# Lecture Notes: Reading a Binder Interface One Substitution at a Time

The target is the DUF6876 domain-containing protein from Methanoregula, and the binder is a 63-residue minibinder.

Target sequence: MISALDLKSSLSHFTGTSRYLRDPFTGLMHTDGIEHLAECAGANWLITDIGAIFRLHPNVKGVPFQLWTLTVSEDNTAVLTCREDCDTPVLYEQRYQYTDFPVGTWKMYLIDGVLMVPSEY

Starting binder sequence: KKRRRKEMILNDKRSKRPEATALEMGREFVQIHKERGYKVISWRIEKLPDGNRVLVIEYEEEQ

The two are predicted to dock like this:
């Protein structure tokens, strides 16, 4: 499993994408940066979870600009949130009892149906 | 095998039919977990004090 520092560093190198990928379970479109994140952290479940909510949740579907944040605590619990912007009310919250995803705060943008890492925005 | 638990707040109080909406969303989310290849152990819907319901799902990841 990659360290949080190494993962944050490698993600900063994704500044654009020449292609989009699609989660086969939900249809959520995403970038190479998100693919790298999921591969390195063993976190395809995160893409699928976001895609499911994007498809189904009345507060989330149809919102063109979304900030998704995964906050992983040292006790291996996590909270996933969706907001329209960093200073706006939470549109959606999901809690995880356990994850081996690296500890820290991990931001992703979902813009016009495409999930990406912040350096790609 | 890794046993996991998720809690999903369904925002059903904004629906014309909140209880029915929560059940429909819960069933769809559980189905997505099954399609992803998870073994769903149990799931339930609980009503929160704010009027929304939460889906609580327990599952095992296949390797």

All structures here are computed, and each outcome came from comparing a prediction model's interface scores, not from a laboratory measurement.

## 1. E7Q

The first candidate replaced Glu7, in the binder's first strand, with glutamine. In the template, Glu7 paired backbone to backbone with target Arg95, and its negative side chain formed a salt bridge with that same arginine.

E7Q, within the binding region of the binder, was predicted to disfavor binding to the target. The model gave no reliable placement for Gln7, so its new contacts cannot be read. A likely reason is charge: glutamine is close to glutamate in size but is neutral, and so cannot form a salt bridge with Arg95. The template stayed as it was.

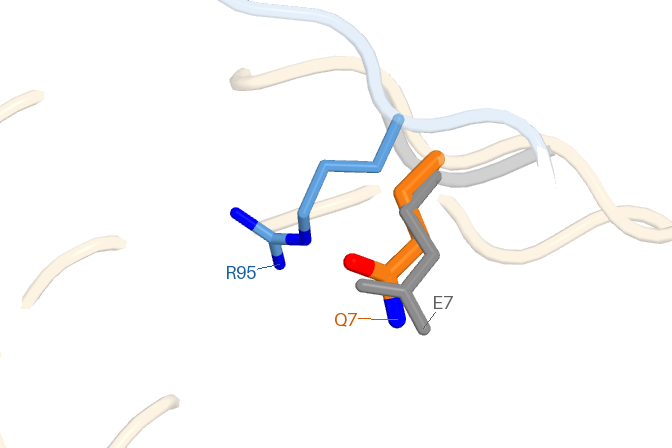
E7Q, with the old side chain in gray, the new one in orange and target Arg95 in blue, the variant laid onto the earlier design's pose. These views use one predicted model apiece and draw its polar contacts as dashes; only those that persist from model to model count as bonds in the text.

## 2. V54M

This candidate exchanged Val54, in the binder's third strand, for methionine. Val54 had no steady contact with the target.

V54M was predicted to leave the protein a stronger binder. Met54 made no steady target contact either, so the contacts do not explain the gain. An effect within the binder itself is possible, but nothing here shows one. V54M was carried forward into the template.

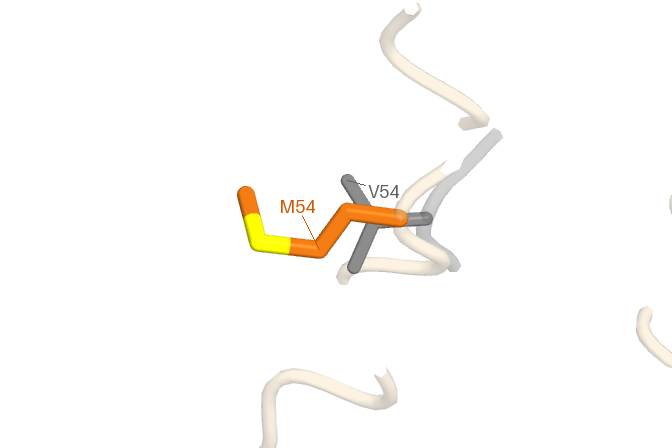
V54M, with no target residue close enough to be drawn.

## 3. R36M

Arg36 sits on the binder's helix. In the template it lay against target Phe25, Trp45 and Thr48, and also hydrogen-bonded to Thr48. The substitution put methionine in its place.

In the presence of R36M, binding to the target was predicted to be enhanced. Met36 kept the packing against Phe25, Trp45 and Thr48 but gave up the hydrogen bond. The likely reason is polarity: an uncharged, largely nonpolar side chain probably suits the two aromatic residues better than a charged one. R36M joined the template.

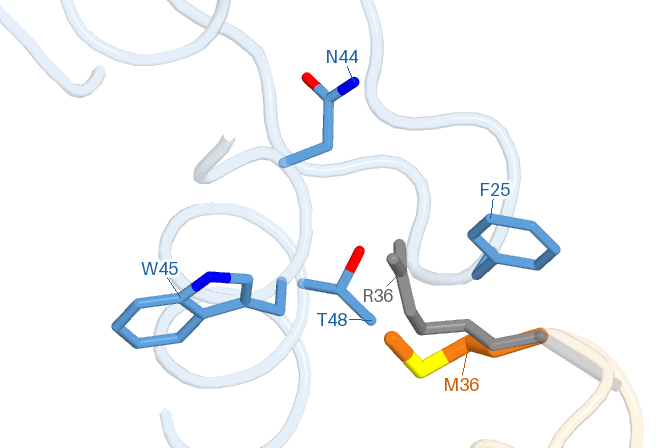
R36M beside target residues Phe25, Asn44, Trp45 and Thr48.

## 4. L10F

Leu10 lies toward the end of the first strand, where its backbone hydrogen-bonded to target His57. The candidate substituted phenylalanine, which is also nonpolar but larger and aromatic.

With L10F swapped in, the design ended up a weaker binder by prediction. Phe10 made only marginal contact with His57, and the backbone hydrogen bond was no longer seen. The bulk of the ring may be hard to accommodate here. The template was unchanged.

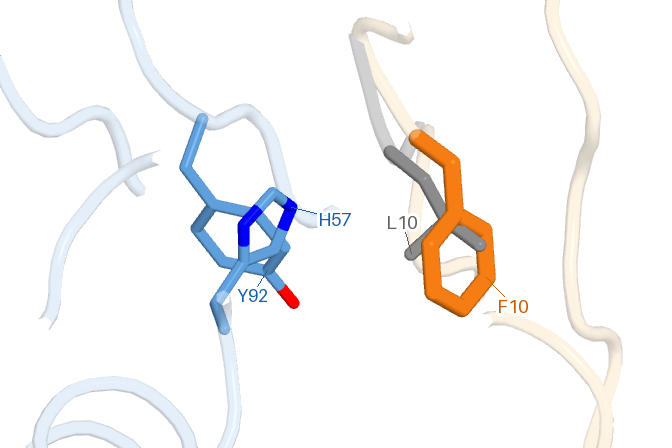
L10F near target residues His57 and Tyr92.

## 5. R5V

Arg5, in the first strand, paired backbone to backbone with target Gln97 and also packed against it. This candidate replaced the long, positively charged side chain with the short, nonpolar one of valine.

Relative to the template, R5V was predicted to make a poorer binder of the target. Yet Val5 kept both the backbone pairing and the packing with Gln97, and the binder's Glu7 even gained a hydrogen bond to Gln97. The listed contacts therefore do not account for the loss. The template was kept.

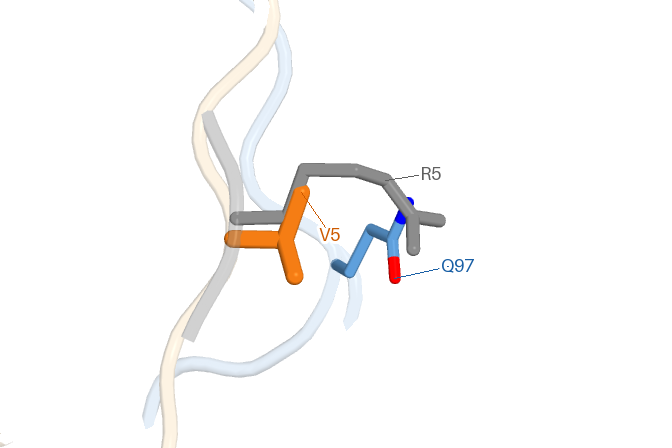
R5V beside target Gln97.

## 6. K6M and V56T

Two substitutions were made together. Lys6, in the first strand, formed a salt bridge with target Asp49 and packed against Tyr96; it became methionine. Val56, in the third strand, had no steady target contact; it became threonine.

K6M, within the binding region, together with V56T was predicted to disfavor binding to the target strongly. Neither new residue was placed with confidence. Methionine has no charge to offer Asp49, which may have contributed, but the pair was not separated and V56T may share the blame. Neither substitution was kept.

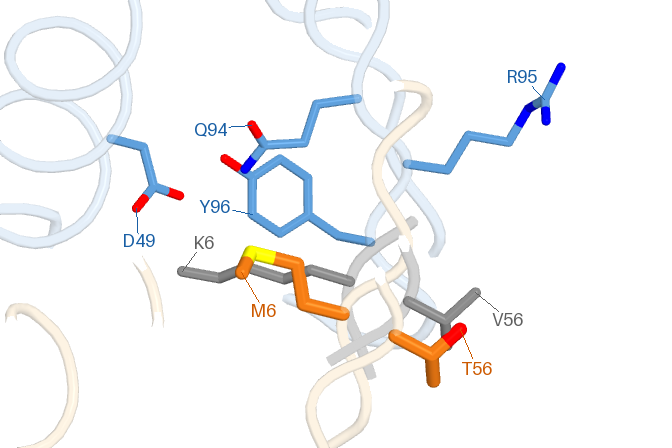
K6M, from the candidate that also carried V56T, near target residues Asp49, Gln94, Arg95 and Tyr96.

## 7. M8L and W43M

Met8, in the first strand, packed against target Tyr92 and Gln94, and was replaced by leucine. Trp43, in the second strand, had no steady contact with the target, and was replaced by methionine.

M8L and W43M together were predicted to leave the protein a stronger binder. Leu8 packed against the same two residues, Tyr92 and Gln94, and Met43 still had no steady target contact. With the contacts unchanged, they do not reveal the cause, nor which substitution mattered. Both entered the template.

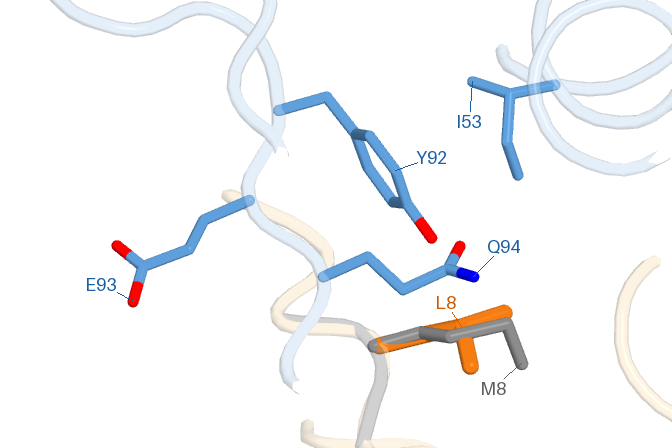
M8L, from the candidate that also carried W43M, near target residues Ile53, Tyr92, Glu93 and Gln94.

## 8. K6M and L10F

This candidate combined two substitutions already met. Lys6 still bridged to target Asp49 and packed against Tyr96, while the backbone of Leu10 still hydrogen-bonded to His57. They became methionine and phenylalanine.

In the presence of K6M and L10F, binding to the target was predicted to be diminished. Met6 kept Tyr96 but lost the salt bridge, and Phe10 packed against His57 and Tyr92. Elsewhere on the binder, Glu7 gained a salt bridge with Arg95, Phe29 packed against Ile53, and His33 hydrogen-bonded to Asp49, while the Asn11 side chain lost its bond to the backbone of Leu91. The missing charge pair at Asp49 is one plausible cost, though L10F had already been unfavorable alone. The template stood.

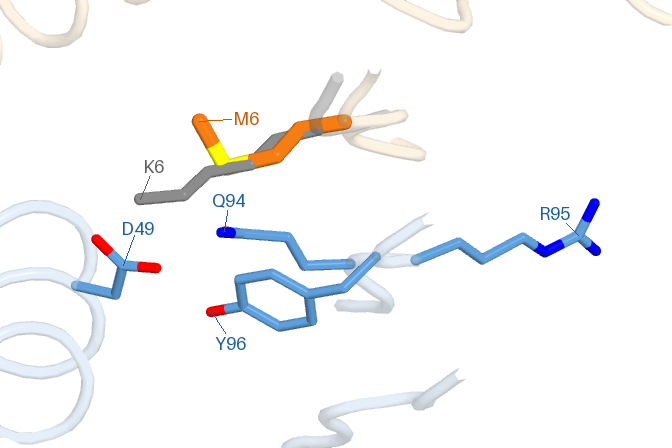
K6M, from the candidate that also carried L10F, near target residues Asp49, Gln94, Arg95 and Tyr96.

## 9. S15L

Ser15 sits in the loop after the first strand and had no steady contact with the target. Here it became leucine, trading a small polar side chain for a larger nonpolar one.

With S15L swapped in, the design was predicted to bind about as well as the template. Leu15 packed against target Pro58, but the backbone of the binder's Asn11 lost its hydrogen bond to Asn59. The nonpolar contact gained and the hydrogen bond lost may roughly have cancelled. The substitution was not carried forward.

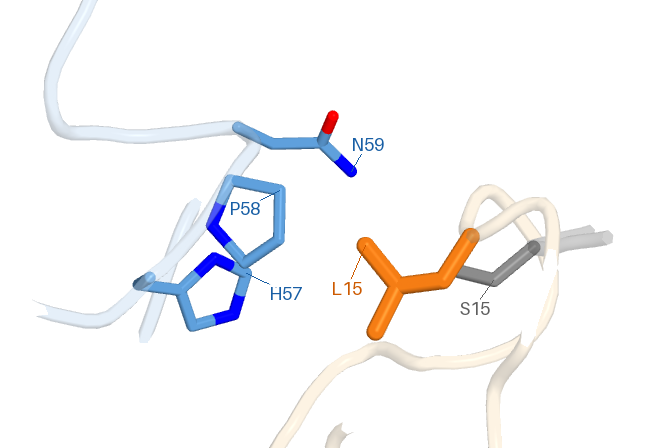
S15L near target residues His57, Pro58 and Asn59.

## 10. E28Y

Glu28, on the helix, packed against target Leu56. The candidate replaced it with tyrosine, which is larger, aromatic and uncharged.

Relative to the template, E28Y was predicted to make a much poorer binder of the target. Tyr28 touched more of the target than Glu28 had, packing against Ala52, Arg55 and Leu56. The binder's Phe29 also gained Ile53, but Ile32 lost Ala52. The bulky ring may have disturbed its neighbors on the helix, a reminder that more contact is not always better. Glu28 remained.

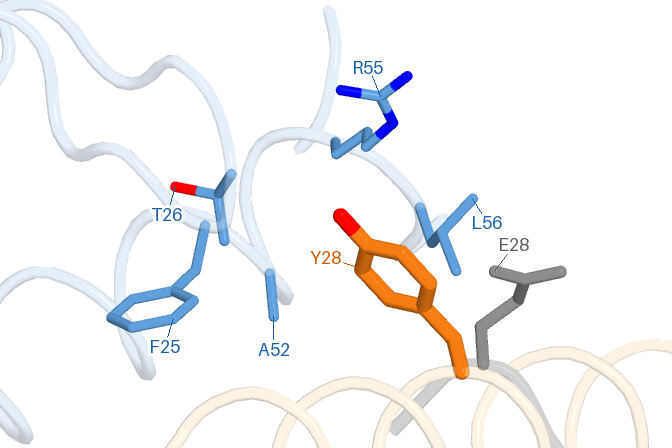
E28Y near target residues Phe25, Thr26, Ala52, Arg55 and Leu56.

## 11. E7R and E28N

Two glutamates were replaced at once. Glu7, paired backbone to backbone with target Arg95, became arginine; Glu28, packed against Leu56, became asparagine.

E7R, within the binding region, together with E28N was predicted to disfavor binding to the target strongly. Neither new residue had a trustworthy placement. Arg7 would bring a positive charge toward the positive Arg95, a likely source of repulsion, but the share owed to E28N is unknown. Both glutamates stayed in the template.

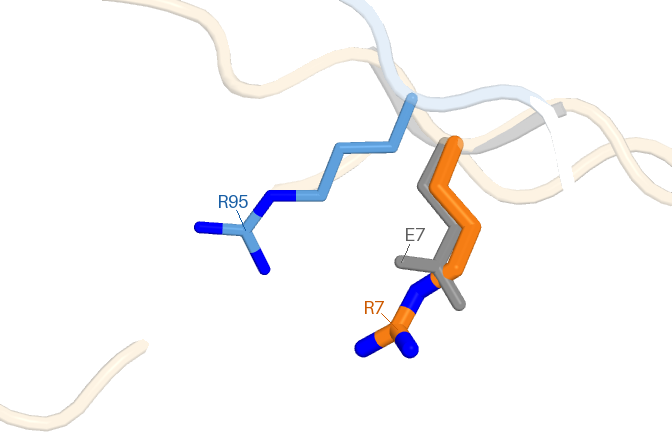
E7R, from the candidate that also carried E28N, near target Arg95, the variant laid onto the earlier design's pose.

## 12. F29Y and E35K

Both positions are on the helix. Phe29, packed against target Ala52, became tyrosine, which adds a hydroxyl group. Glu35, packed against Phe25, became lysine, which reverses its charge.

F29Y and E35K together were predicted to leave the protein a weaker binder. Tyr29 kept Ala52 and gained hydrogen bonds to Asp49 and Gln94, while Lys35 still packed against Phe25. On contacts alone this looks like an improvement, so they do not explain the loss, and the two substitutions cannot be told apart. The template was retained.

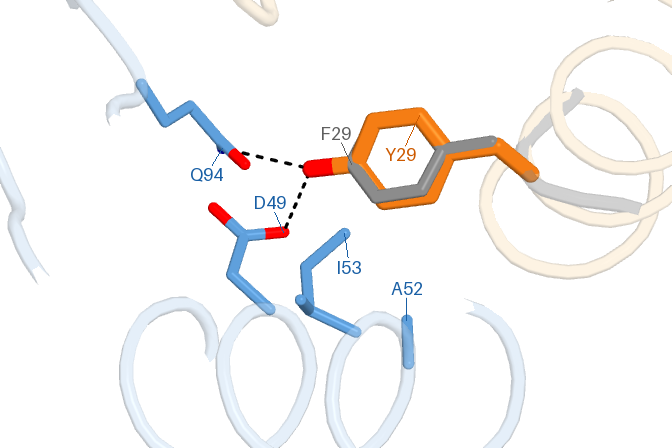
F29Y, from the candidate that also carried E35K, near target residues Asp49, Ala52, Ile53 and Gln94.

## 13. I32V

Ile32, on the helix, packed against target Thr26 and Ala52. The substitution to valine kept the branched, nonpolar character but removed one carbon.

In the presence of I32V, binding to the target was predicted to be greatly diminished. Val32 came only marginally close to Thr48 and lost both earlier partners, while the binder's Met25 lost its packing against Leu56. The shorter side chain probably fills this part of the interface less well. Isoleucine stayed.

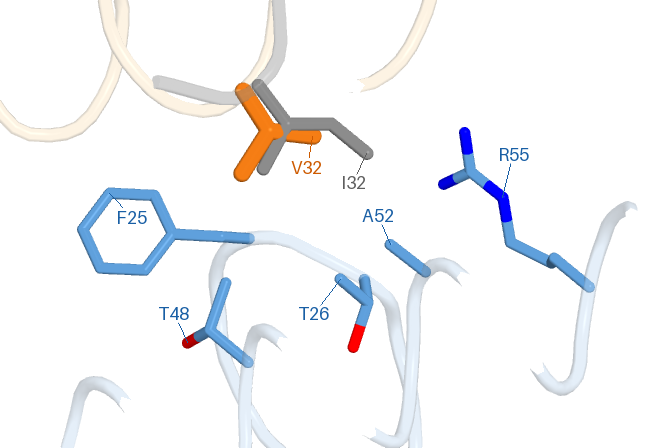
I32V near target residues Phe25, Thr26, Thr48, Ala52 and Arg55.

## 14. R4Q and E7M

Both positions are in the first strand. Arg4, packed against target Tyr98, became glutamine. Glu7, paired through its backbone with Arg95, became methionine.

With R4Q and E7M swapped in, the design ended up a far weaker binder by prediction. Neither side chain could be placed reliably. Methionine, like glutamine, lacks the negative charge that could answer Arg95, which may be part of the cause; the contribution of R4Q was not isolated. The template did not change.

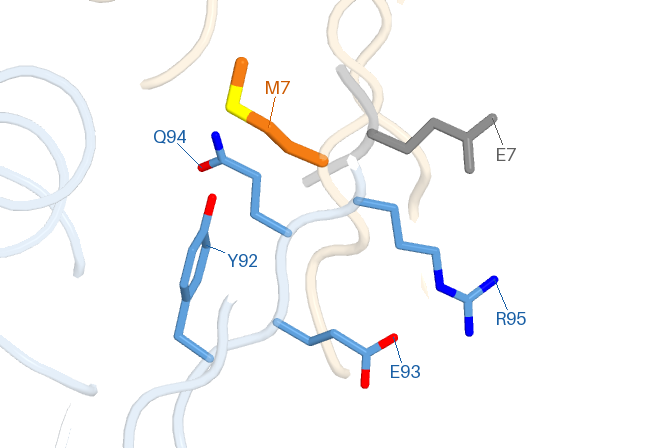
E7M, from the candidate that also carried R4Q, near target residues Tyr92, Glu93, Gln94 and Arg95.

## 15. R14I and M25I

Arg14, in the loop after the first strand, had no steady target contact. Met25, on the helix, packed against target Leu56 and His57. Both became isoleucine.

Relative to the template, R14I and M25I together were predicted to make a better binder of the target. Ile14 packed against His57 and Pro58, whereas Ile25 made only marginal contact with Leu56 and His57. Leu10 gained packing against Tyr92, but its backbone bond to His57 disappeared, as did Asn11's backbone bond to Asn59 and its side-chain bond to the backbone of Val90. The new nonpolar contact at Pro58 may have outweighed these losses, though the pair was not separated. Both were carried forward.

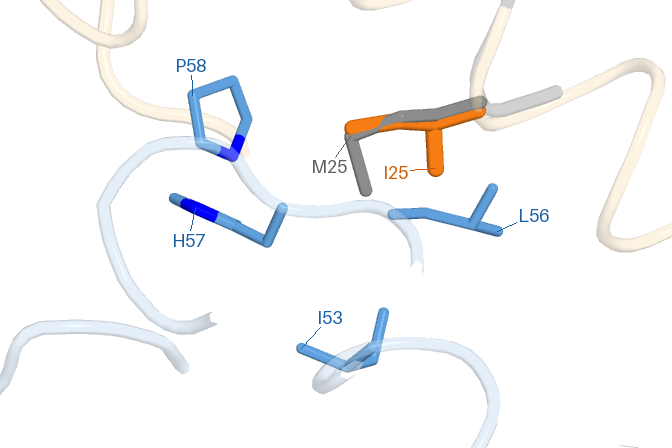
M25I, from the candidate that also carried R14I, near target residues Ile53, Leu56, His57 and Pro58.

## 16. L8Q and M36I

Leu8, in the first strand, packed against target Tyr92 and Gln94 and became glutamine. Met36, on the helix, packed against Phe25, Trp45 and Thr48 and became isoleucine.

L8Q and M36I, both within the binding region, were predicted to disfavor binding to the target strongly. Neither new residue was confidently placed. A polar side chain at position 8 probably suits the face of Tyr92 less well than leucine, but M36I may also have contributed. The template kept Leu8 and Met36.

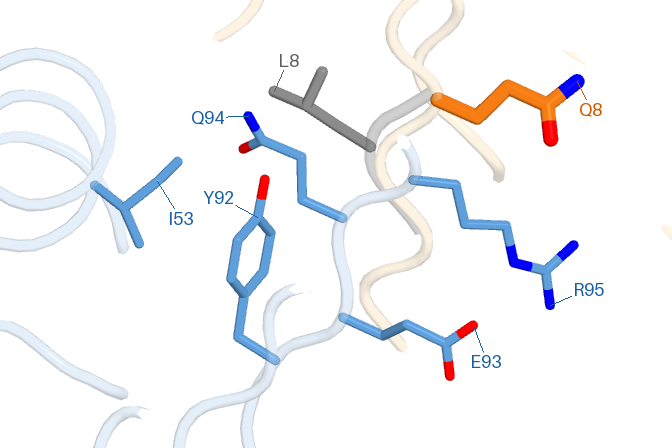
L8Q, from the candidate that also carried M36I, near target residues Ile53, Tyr92, Glu93, Gln94 and Arg95, the variant laid onto the earlier design's pose.

## 17. L10F and K39R

Leu10 now packed against target Tyr92, and it was again replaced by phenylalanine. Lys39, in the second strand, had no steady target contact and became arginine, preserving its positive charge.

L10F and K39R together were predicted to leave the protein a much weaker binder. Phe10 still packed against Tyr92, and Arg39 made no steady target contact. Glu28 gained a salt bridge with Arg55, but Arg4 lost Tyr98, Arg5 lost its backbone pairing with Gln97, and Lys6 lost Tyr96. The larger ring may have displaced the strand, although K39R was not tested alone. Neither was kept.

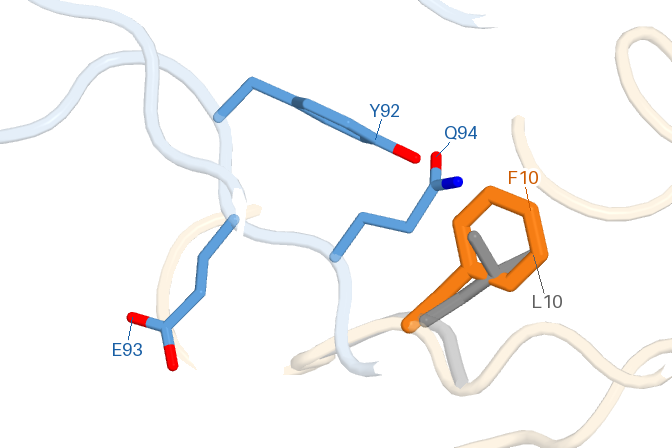
L10F, from the candidate that also carried K39R, near target residues Tyr92, Glu93 and Gln94, the old binder laid onto the new pose.

## 18. E28Y

The tyrosine substitution at position 28 was tried again, now in a template that included Ile14 and Ile25. Glu28 still packed against target Leu56.

In the presence of E28Y, binding to the target was predicted to be greatly diminished. Tyr28 again packed against Ala52, Arg55 and Leu56, but the whole pose shifted. Leu8 gained Tyr96, Ile9 gained a backbone pairing with Arg95, and Asn11 gained a hydrogen bond to Glu93. In exchange, Arg4 lost Tyr98, and Arg5 lost both its backbone pairing and its packing with Gln97. Tyrosine's bulk is again the likely problem. The template kept Glu28.

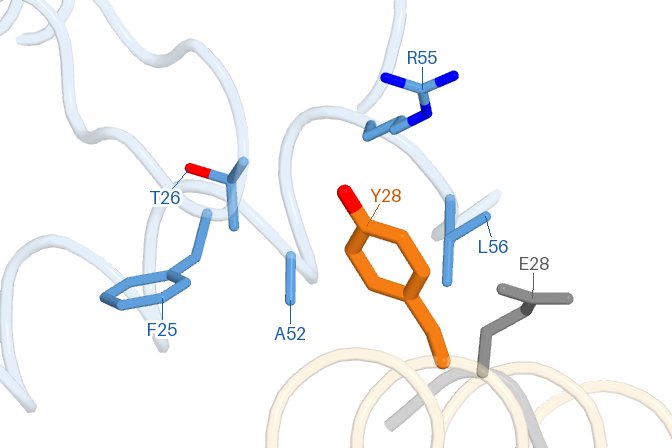
E28Y near target residues Phe25, Thr26, Ala52, Arg55 and Leu56.

## 19. The final design

The overall best was the template formed at candidate 15, carrying V54M, R36M, M8L, W43M, R14I and M25I. It was predicted to bind far better than the start, with a confidently modelled interface.

Final binder sequence: KKRRRKELILNDKISKRPEATALEIGREFVQIHKEMGYKVISMRIEKLPDGNRMLVIEYEEEQ

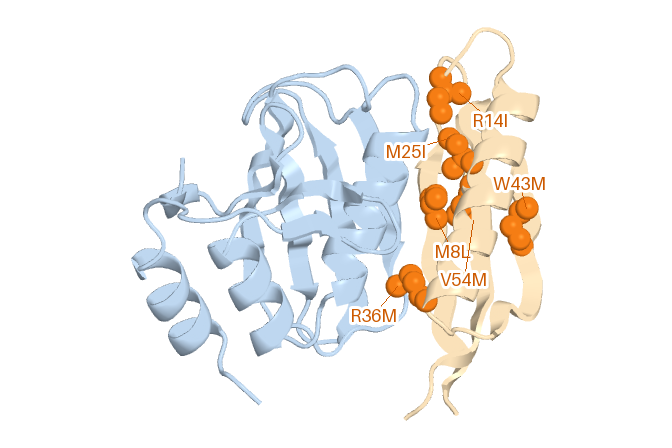
The whole final complex, with the target in pale blue, the binder in pale orange and the side chains that differ from the start as orange spheres.

## 20. What this target wants from a binder

The predictions favor a binder that presents two surfaces: a first strand running along target residues 92 to 98, and a helix resting on the region around Phe25, Trp45, Ala52 and Leu56.

On the strand, position 7 should stay glutamate opposite Arg95; neutral and positive replacements all fared worse, though only glutamine was tested alone. Arginine is favored over valine at position 5, for reasons the contacts do not show. Lysine at position 6 suits Asp49, but its loss was only ever tested alongside other changes, as was that of Arg4 beside Tyr98. Position 8 seems to want a nonpolar side chain against Tyr92, and position 10 favors leucine over the larger phenylalanine.

On the helix, position 32 needs the full size of isoleucine, and position 36 favors methionine over arginine beside Phe25 and Trp45. Position 28 should avoid tyrosine. Phenylalanine at position 29 is the safer choice, though its replacement was tested only together with E35K. In the loop, a nonpolar residue at position 14 can reach His57 and Pro58, and probably helps.

The things to avoid are lost charge partners, oversized rings and polar groups set against nonpolar patches. Added contacts alone did not guarantee a better prediction, and some gains, such as V54M, came from positions that never touched the target.